The target is a NUDIX domain-containing protein from Bacilli.

Target sequence: MDSHLTQTNLKFEKEAGYPTPKVDVRALILDENDQILLVKDALAQTWALPGGFAEVGISPVENIVKEVHEETGLNVAVNNLIAVYDTNKSNPENSLAHYYKLIFYCKKLSGELTTSLETSSIAFFNLKELPELSTRRNTKKQIIECFKNRDQQTLIE

Starting minibinder sequence: MEERTKKLLTEVEYMLKFARKMFKEVKDPELRKEFREIIRFLEILEDFLKNNPNLSEEVYDFIDDLIEFFYQKIKRLLRRLEALQ

Here is the predicted structure of the unmutated complex.
């Protein structure tokens, strides 16, 4: 007989194939003054950590390194995983979309800031003077948490 | 106008402005067709939001998901366009 979990299962069954959360990868990159690298989205005209949805076929580290290069022109190495956020806990009112956000602490190896068709502006910001952030990506709270805990045990939400 | 409607409408209008610019600049017929289809849908959504300034939370959540869907679709088109160059 159907259980009380039927409603939850129906929500996930509306996705193509077996329902799993999507994976989003983001990078915290600091300059020598501990300012945070953000990218201005050409479509949304709001700022966010560099990153995006992970692609099938490559590792999470490969994904974030690729995304950072495409969006900013920088080549980075991943230092550690800072946090894993669950959108069902972070954004409970948006229950129709579920994904995990992996936030990596990344260090610049080389490259120069270069915009793209997706990225209209790139800049470092002081943590206390963050610009208008996308409400759909990482919240101000998440960015502050990641900054404070960048060298600490990974936060798992 | 309700604050949430203003936010969503602003997002749709930015996406429309961007998609229309790309439609003018892109030469590839398949990419042009896809941008045109996106523009049509976003124009319908824009009109809907303008004519329905107070919606239930459930409808707002659905529109949020639609905006995210089209945002991701445009990003995929941009990746394809960059690959052609």
């Amino acid at each position: 007989m159907d259980s009380h979990l039927t409603q939850t299962n129906l929500k996930f069954e509306k996705e193509a194939g077996y329902p799993t959360p999507k994976v989003d990868v983001r990078a915290l990159i600091l300059d020598e003054n501990d300012q945070i690298l953000l990218v201005k989205d050409a479509l949304a005209q709001t700022w966010a950590l560099p990153g995006g949805f992970a692609e099938v076929g490559i590792s999470p580290v490969e994904n974030i390194v690729k995304e950072v290069h495409e969006e900013t022109g920088l080549n980075v190495a991943v230092n550690n995983l800072i946090a894993v956020y669950d959108t069902n806990k972070s954004n409970p009112e948006n229950s129709l979309a579920h994904y995990y956000k992996l936030i990596f602490y990344c260090k610049k190896l080389s490259g120069e800031l270069t915009t793209s068709l997706e990225t209209s502006s790139i800049a470092f910001f002081n943590l206390k003077e963050l610009p208008e952030l996308s409400t759909r990506r990482n919240t101000k709270k998440q960015i502050i948490e990641c900054f404070k805990n960048r060298d600490q045990q990974t936060l798992i939400e | 106008m309700e604050e949430r409607t203003k936010k969503l409408l602003t997002e749709v209008e930015y996406m429309l402005k961007f998609a229309r610019k790309m439609f003018k600049e892109v030469k590839d017929p398949e990419l042009r067709k896809e941008f045109r289809e996106i523009i049509r849908f976003l124009e319908i959504l824009e009109d809907f939001l303008k004519n329905n300034p107070n919606l239930s939370e459930e409808v707002y959540d659905f529109i949020d998901d639609l905006i995210e869907f089209f945002y991701q679709k445009i990003k995929r088109l941009l990746r394809r366009l960059e690959a052609l160059q």

All structures and changes in binding described here are computed predictions, not measurements.

## Step 1

In the p.Glu68Ile + p.Leu78Tyr + p.Leu81Pro variant, predicted binding is far weaker than in the starting design, which remains the working design. The variant cannot be placed reliably on the target, so its contacts are unknown. Isoleucine cannot keep Glu68's salt bridge to target Arg137, and proline probably disrupts the binder's third helix, where Leu78 and Leu81 meet target Leu117.

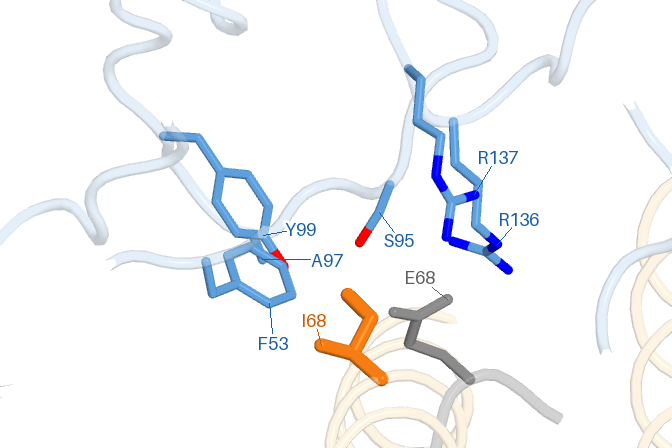
Close-up of p.Glu68Ile, with the old side chain gray, the new one orange and target residues, including Tyr99, Arg136 and Arg137, blue. These views use one predicted model apiece and draw its polar contacts as dashes; the description keeps to bonds found in a majority of the models.

## Step 2

When p.Lys75Tyr + p.Leu78Trp is introduced, modelled binding is greatly weakened, and the pair is dropped. No dependable arrangement of the complex emerges. Tyrosine lacks the charge that pairs Lys75 with target Glu71, and tryptophan may be too bulky against target Leu117 and Glu118.

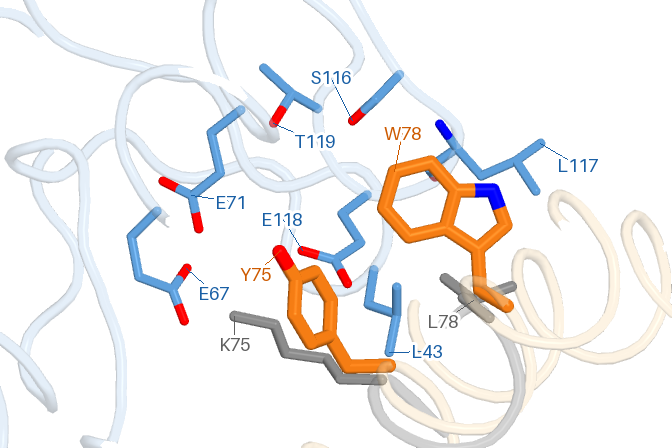
The p.Lys75Tyr + p.Leu78Trp variant laid onto the earlier pose, with target Glu71, Leu117 and Glu118.

## Step 3

The pair p.Asp65Ala + p.Glu82Arg makes predicted binding stronger and enters the working design. Ala65 rests on target Leu96 as aspartate did, and may suit that nonpolar neighbour better. Arg82 gives up a hydrogen bond to the backbone of target Leu117 and only grazes target Glu70. Binder Arg79 trades salt bridges with target Glu70 and Glu118 for a hydrogen bond to the backbone of target Phe53. Neither mutation can be credited alone.

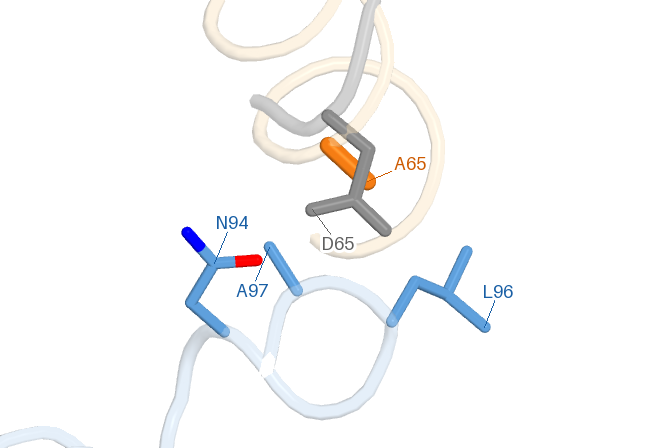
The p.Asp65Ala site with target Asn94, Leu96 and Ala97.

## Step 4

One would expect the p.Asp64Ser + p.Leu81His variant to bind about as tightly as the working design, which stays unchanged. Ser64 keeps the backbone hydrogen bond with target Arg136 and replaces the salt bridge with a hydrogen bond, perhaps a fair exchange. Binder residue 81 hardly reaches target Leu117 in either form.

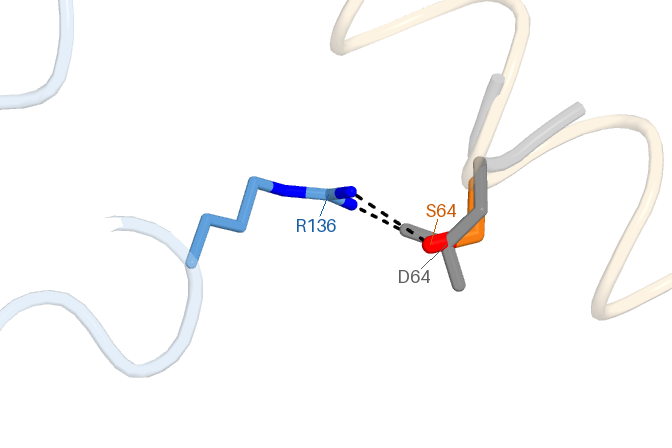
The p.Asp64Ser site with target Arg136.

## Step 5

In the p.Met22Phe + p.Phe62Leu + p.Leu78Met variant, computed binding is weaker than in the working design. Phe22 and Met78 both lie against target Leu117, but Leu62 largely loses phenylalanine's contact with target Leu96. That lost nonpolar packing may be the cost, and the set is discarded.

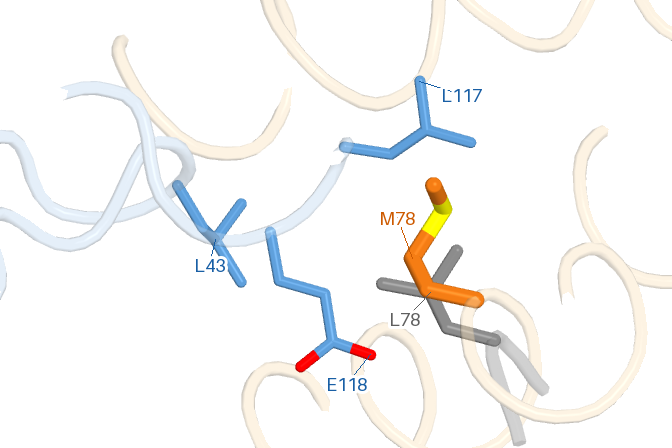
The p.Leu78Met site with target Leu43, Leu117 and Glu118.

## Step 6

When p.Tyr14Asn + p.Met15Leu + p.Gln72Ile is introduced, predicted binding improves, and all three mutations carry forward. On the binder's first helix, Asn14 adds a hydrogen bond to the backbone of target Ala44, and Leu15 settles on target Leu43, which methionine only brushed. On the third, Ile72 keeps contact with target Phe53 and also reaches target Lys22.

Binder Glu68 gains a hydrogen bond to target Tyr99 and a salt bridge to target Arg136. Binder Tyr71 now meets target Phe53, while binder Arg79 loses its hydrogen bond there. Closer packing and new polar bonds plausibly share the benefit.

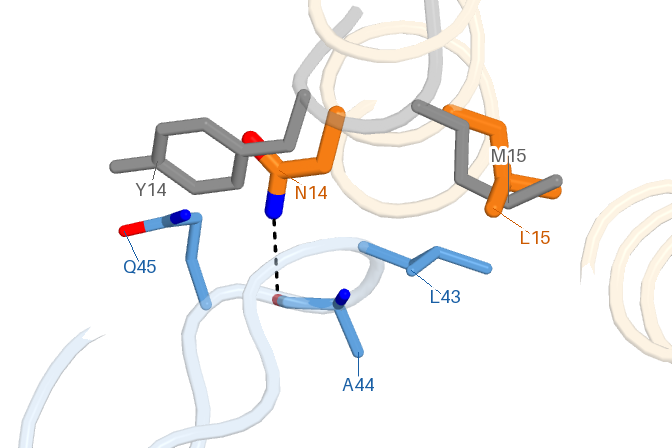
The p.Tyr14Asn + p.Met15Leu sites with target Leu43, Ala44 and Gln45.

## Step 7

The pair p.Lys7Asn + p.Ile67Gln makes modelled binding weaker and is set aside. The shorter Asn7 loses lysine's hydrogen bond and packing with target Thr135. Gln67 hydrogen-bonds to target Arg136 instead of lying against it, and binder Glu68 loses its salt bridge to that arginine. The new bond apparently does not cover these losses.

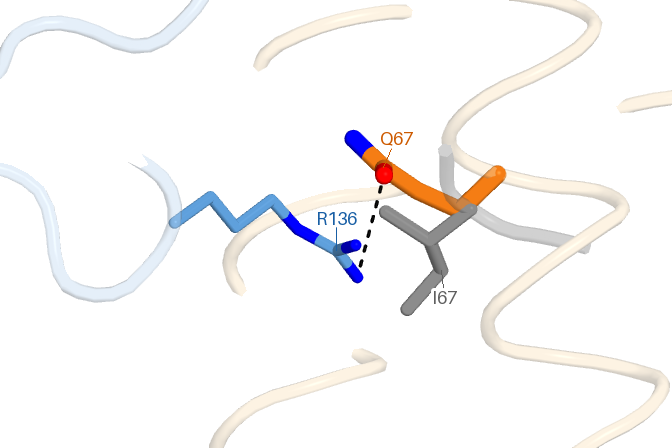
The p.Ile67Gln site with target Arg136.

## Step 8

One would expect the p.Asp61Lys + p.Glu68Tyr + p.Tyr71Trp variant to bind more weakly, so it is not kept. Lys61 stays peripheral, and Trp71 preserves tyrosine's contacts, including the hydrogen bond to target Asp41. The likelier liability is Tyr68, which touches target Tyr99 and Arg136 but forfeits glutamate's hydrogen bond and salt bridges.

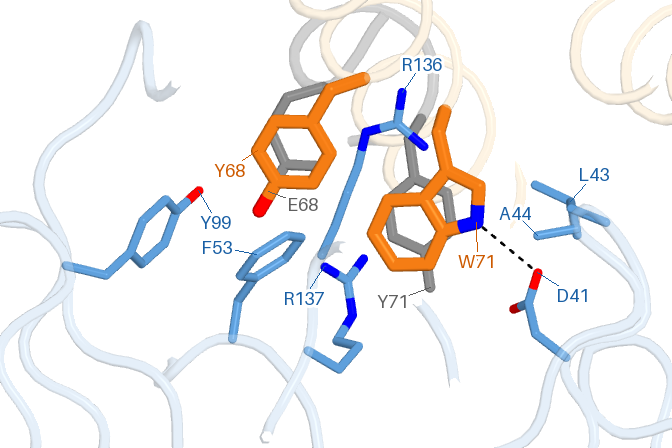
The p.Glu68Tyr + p.Tyr71Trp sites with target Asp41, Tyr99, Arg136 and Arg137.

## Step 9

In the p.Met22Gln + p.Asp61Val + p.Ile67Leu variant, the predicted hold on the target is weaker than in the working design, which stands. Val61 gains packing with target Leu96, but Gln22 scarcely meets target Leu117 and Leu67 slips from target Arg136. Binder Glu68 also loses its bridge to that arginine. Shape may therefore matter at position 67, as well as hydrophobicity.

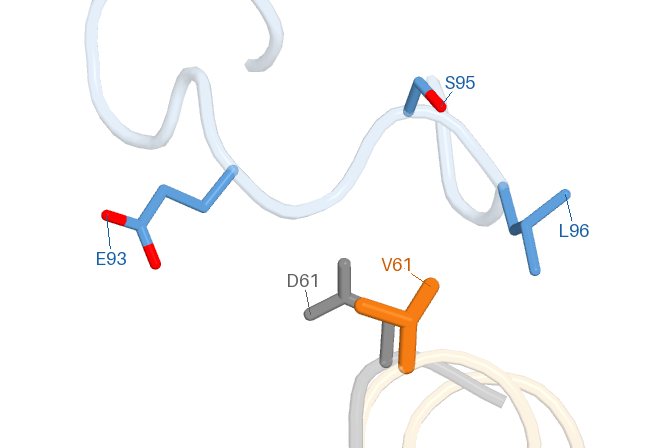
The p.Asp61Val site with target Glu93, Ser95 and Leu96.

## Step 10

When p.Ile67Val + p.Glu68Asp + p.Arg82Gln is introduced, computed binding is weakened, and the set is dropped. Val67 still leans on target Arg136. Asp68 keeps the hydrogen bond to target Tyr99 but seems too short to pair with target Arg136 and Arg137. Neutral Gln82 loses the salt bridges that Arg82 makes with target Glu70 and Glu118 in the current working design.

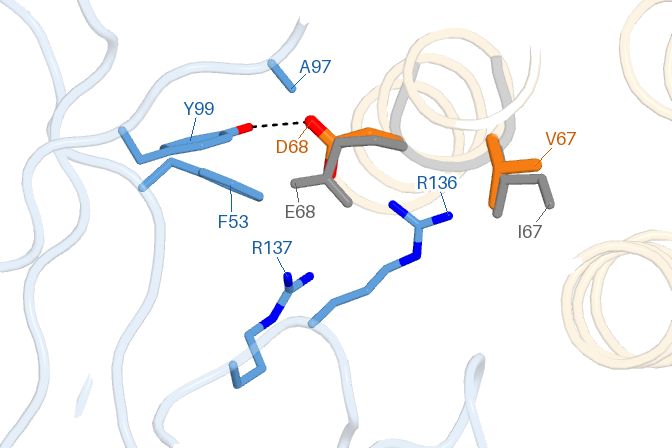
The p.Ile67Val + p.Glu68Asp sites with target Tyr99, Arg136 and Arg137.

## Step 11

The combination p.Leu8Trp + p.Glu68Lys + p.Arg79Asn makes predicted binding much weaker and is rejected. Lys68 puts a positive charge beside target Arg136, probably turning attraction into repulsion. Asn79 loses the salt bridge to target Glu55, while Trp8, like leucine, makes only marginal contact.

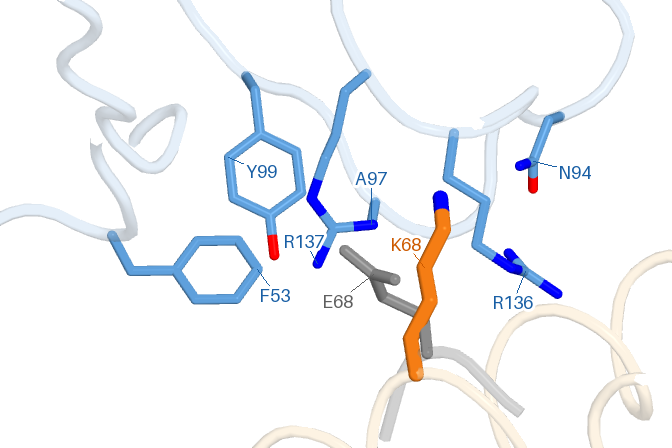
The p.Glu68Lys site with target Tyr99, Arg136 and Arg137.

## Step 12

One would expect the p.Leu8Phe + p.Glu11Met + p.Ala83Ile variant to bind more weakly than the working design, which is retained. Neither Phe8 nor Ile83 has a lasting target contact. Met11 cannot form glutamate's salt bridge with target Arg136, and binder Ile67 loses its packing there too, so a looser grip on this arginine is a plausible cause.

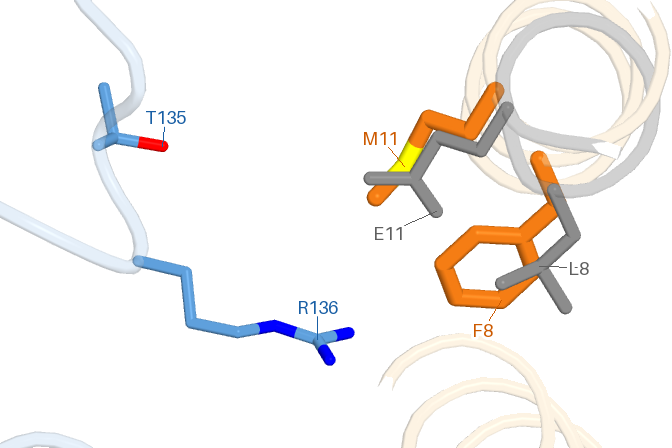
The p.Leu8Phe + p.Glu11Met sites with target Thr135 and Arg136.

## Step 13

In the p.Glu11Ala + p.Phe18Leu variant, modelled binding is far weaker, and neither mutation is kept. Ala11 abandons the salt bridge to target Arg136. Leu18 retains target Leu43 but loses target Ala42, and binder Asn14 no longer bonds to the backbone of target Ala44. The first helix appears to loosen at two separate anchors.

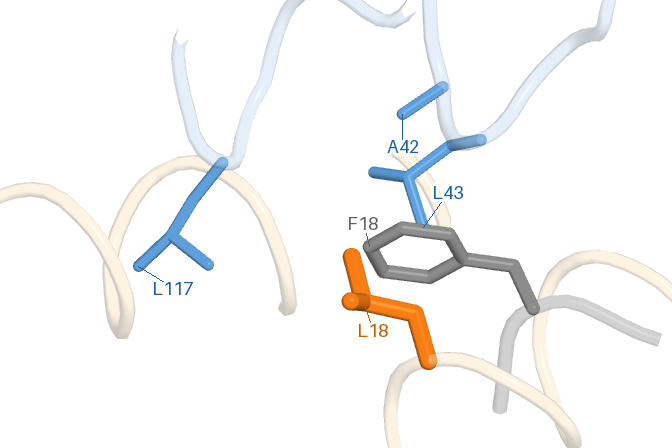
The p.Phe18Leu site with target Ala42, Leu43 and Leu117.

## Step 14

When p.Tyr71Glu + p.Arg76Gln is introduced, predicted binding falls sharply, and the pair is discarded. Binder position 76 has no stable target contact before or after, which points toward position 71. Glu71 gains a salt bridge with target Arg137 but loses tyrosine's hydrogen bond to target Asp41 and its packing against target Asp41, Leu43 and Phe53. A charge pair seems a poor substitute for this ring.

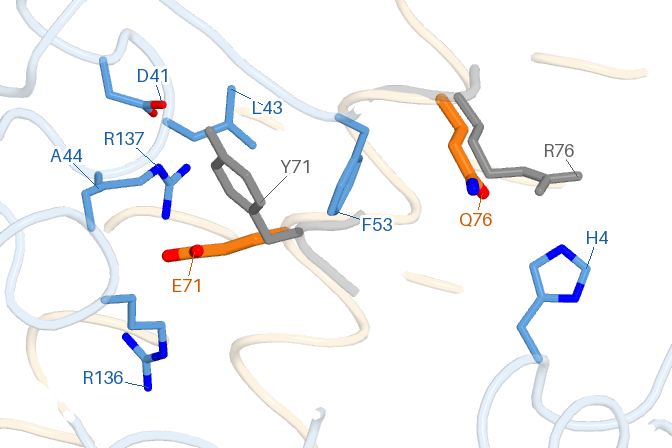
The p.Tyr71Glu + p.Arg76Gln sites with target Asp41, Leu43, Phe53 and Arg137.

## Step 15

The pair p.Asp61Lys + p.Glu68Phe makes computed binding weaker and is not adopted. Lys61 forms a salt bridge with target Glu93, and Phe68 sits against target Ala97, Tyr99 and Arg136. As in step 8, aromatic packing apparently cannot replace the salt bridges and hydrogen bond of Glu68.

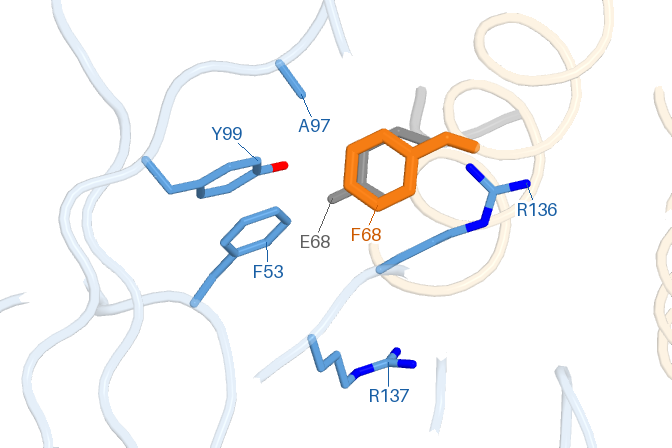
The p.Glu68Phe site with target Ala97, Tyr99, Arg136 and Arg137.

## Step 16

One would expect the p.Glu11Asp + p.Phe18Asn + p.Arg82Lys variant to bind far more weakly, so it is set aside. Asp11 preserves the salt bridge to target Arg136. Asn18 bonds to the backbone of target Leu43 but loses target Ala42, and binder Asn14 lets go of target Ala44 and Gln45. Lys82, though positive, keeps neither of arginine's salt bridges. Together with step 13, this suggests that the Phe18 ring matters, although no variant isolates it.

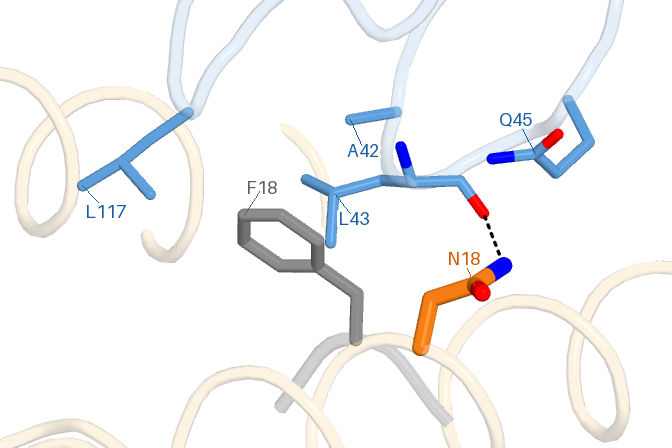
The p.Phe18Asn site with target Ala42, Leu43 and Gln45.

## Step 17

In the p.Asn14Asp + p.Phe23Glu variant, predicted binding is weaker, and the working design stays. Asp14 loses the hydrogen bond to the backbone of target Ala44, perhaps because a carboxylate lacks the amide's donor group. Binder position 23 makes no steady contact either way, so the contacts cannot explain any effect it has.

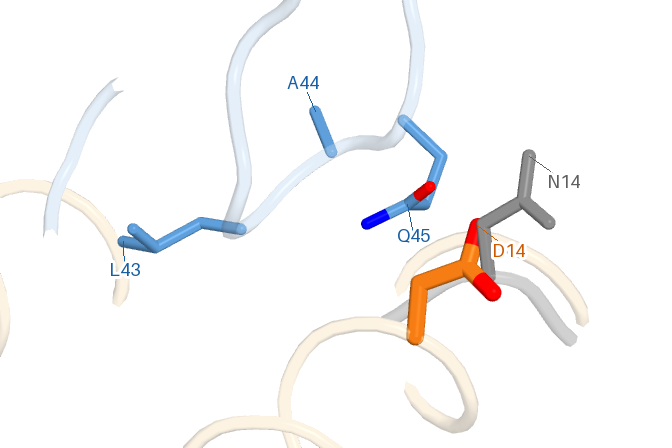
The p.Asn14Asp site with target Leu43, Ala44 and Gln45.

## Final design

The best design is the one from step 6, carrying p.Tyr14Asn + p.Met15Leu + p.Asp65Ala + p.Gln72Ile + p.Glu82Arg. It is predicted to bind far better than the start, and its interface is modelled with confidence.

Final sequence: MEERTKKLLTEVENLLKFARKMFKEVKDPELRKEFREIIRFLEILEDFLKNNPNLSEEVYDFIDALIEFFYIKIKRLLRRLRALQ

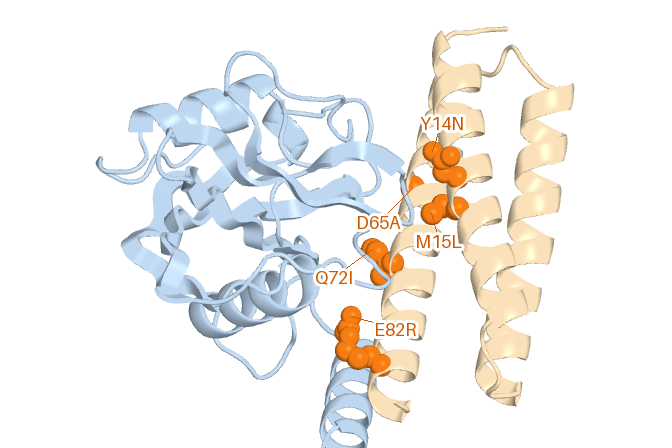
The final complex, with the target pale blue, the binder pale orange and side chains that differ from the start as orange spheres.

## What the target wants

Because mutations always came in groups, preferences at single positions are inferences. The predictions favor acids facing the target's arginines: binder Glu11 for target Arg136, and binder Glu68 for target Arg136, Arg137 and Tyr99. Binder Ile67 supports this patch by packing, and binder Lys7 bonds to target Thr135. Further along the third helix they favor positive side chains, with binder Lys75, Arg79 and Arg82 facing the target's acidic group of Glu55, Glu70 and Glu118.

Around target Leu43 and Phe53, they favor aromatic rings at binder positions 18 and 71, aliphatic side chains at 15 and 72, and an amide at 14 to bond with the target backbone. Binder Met22 and Leu78 provide nonpolar cover for target Leu117, as binder Ala65 does for target Leu96. Binder positions 64 and 81 appear to tolerate serine and histidine, respectively.

The predictions disfavor shortening, neutralizing or reversing the charge of binder Glu68, removing the acid at 11 or the rings at 18 and 71, and replacing the arginines at 79 and 82. Bulky aromatics at 78 and proline at 81 also look best avoided.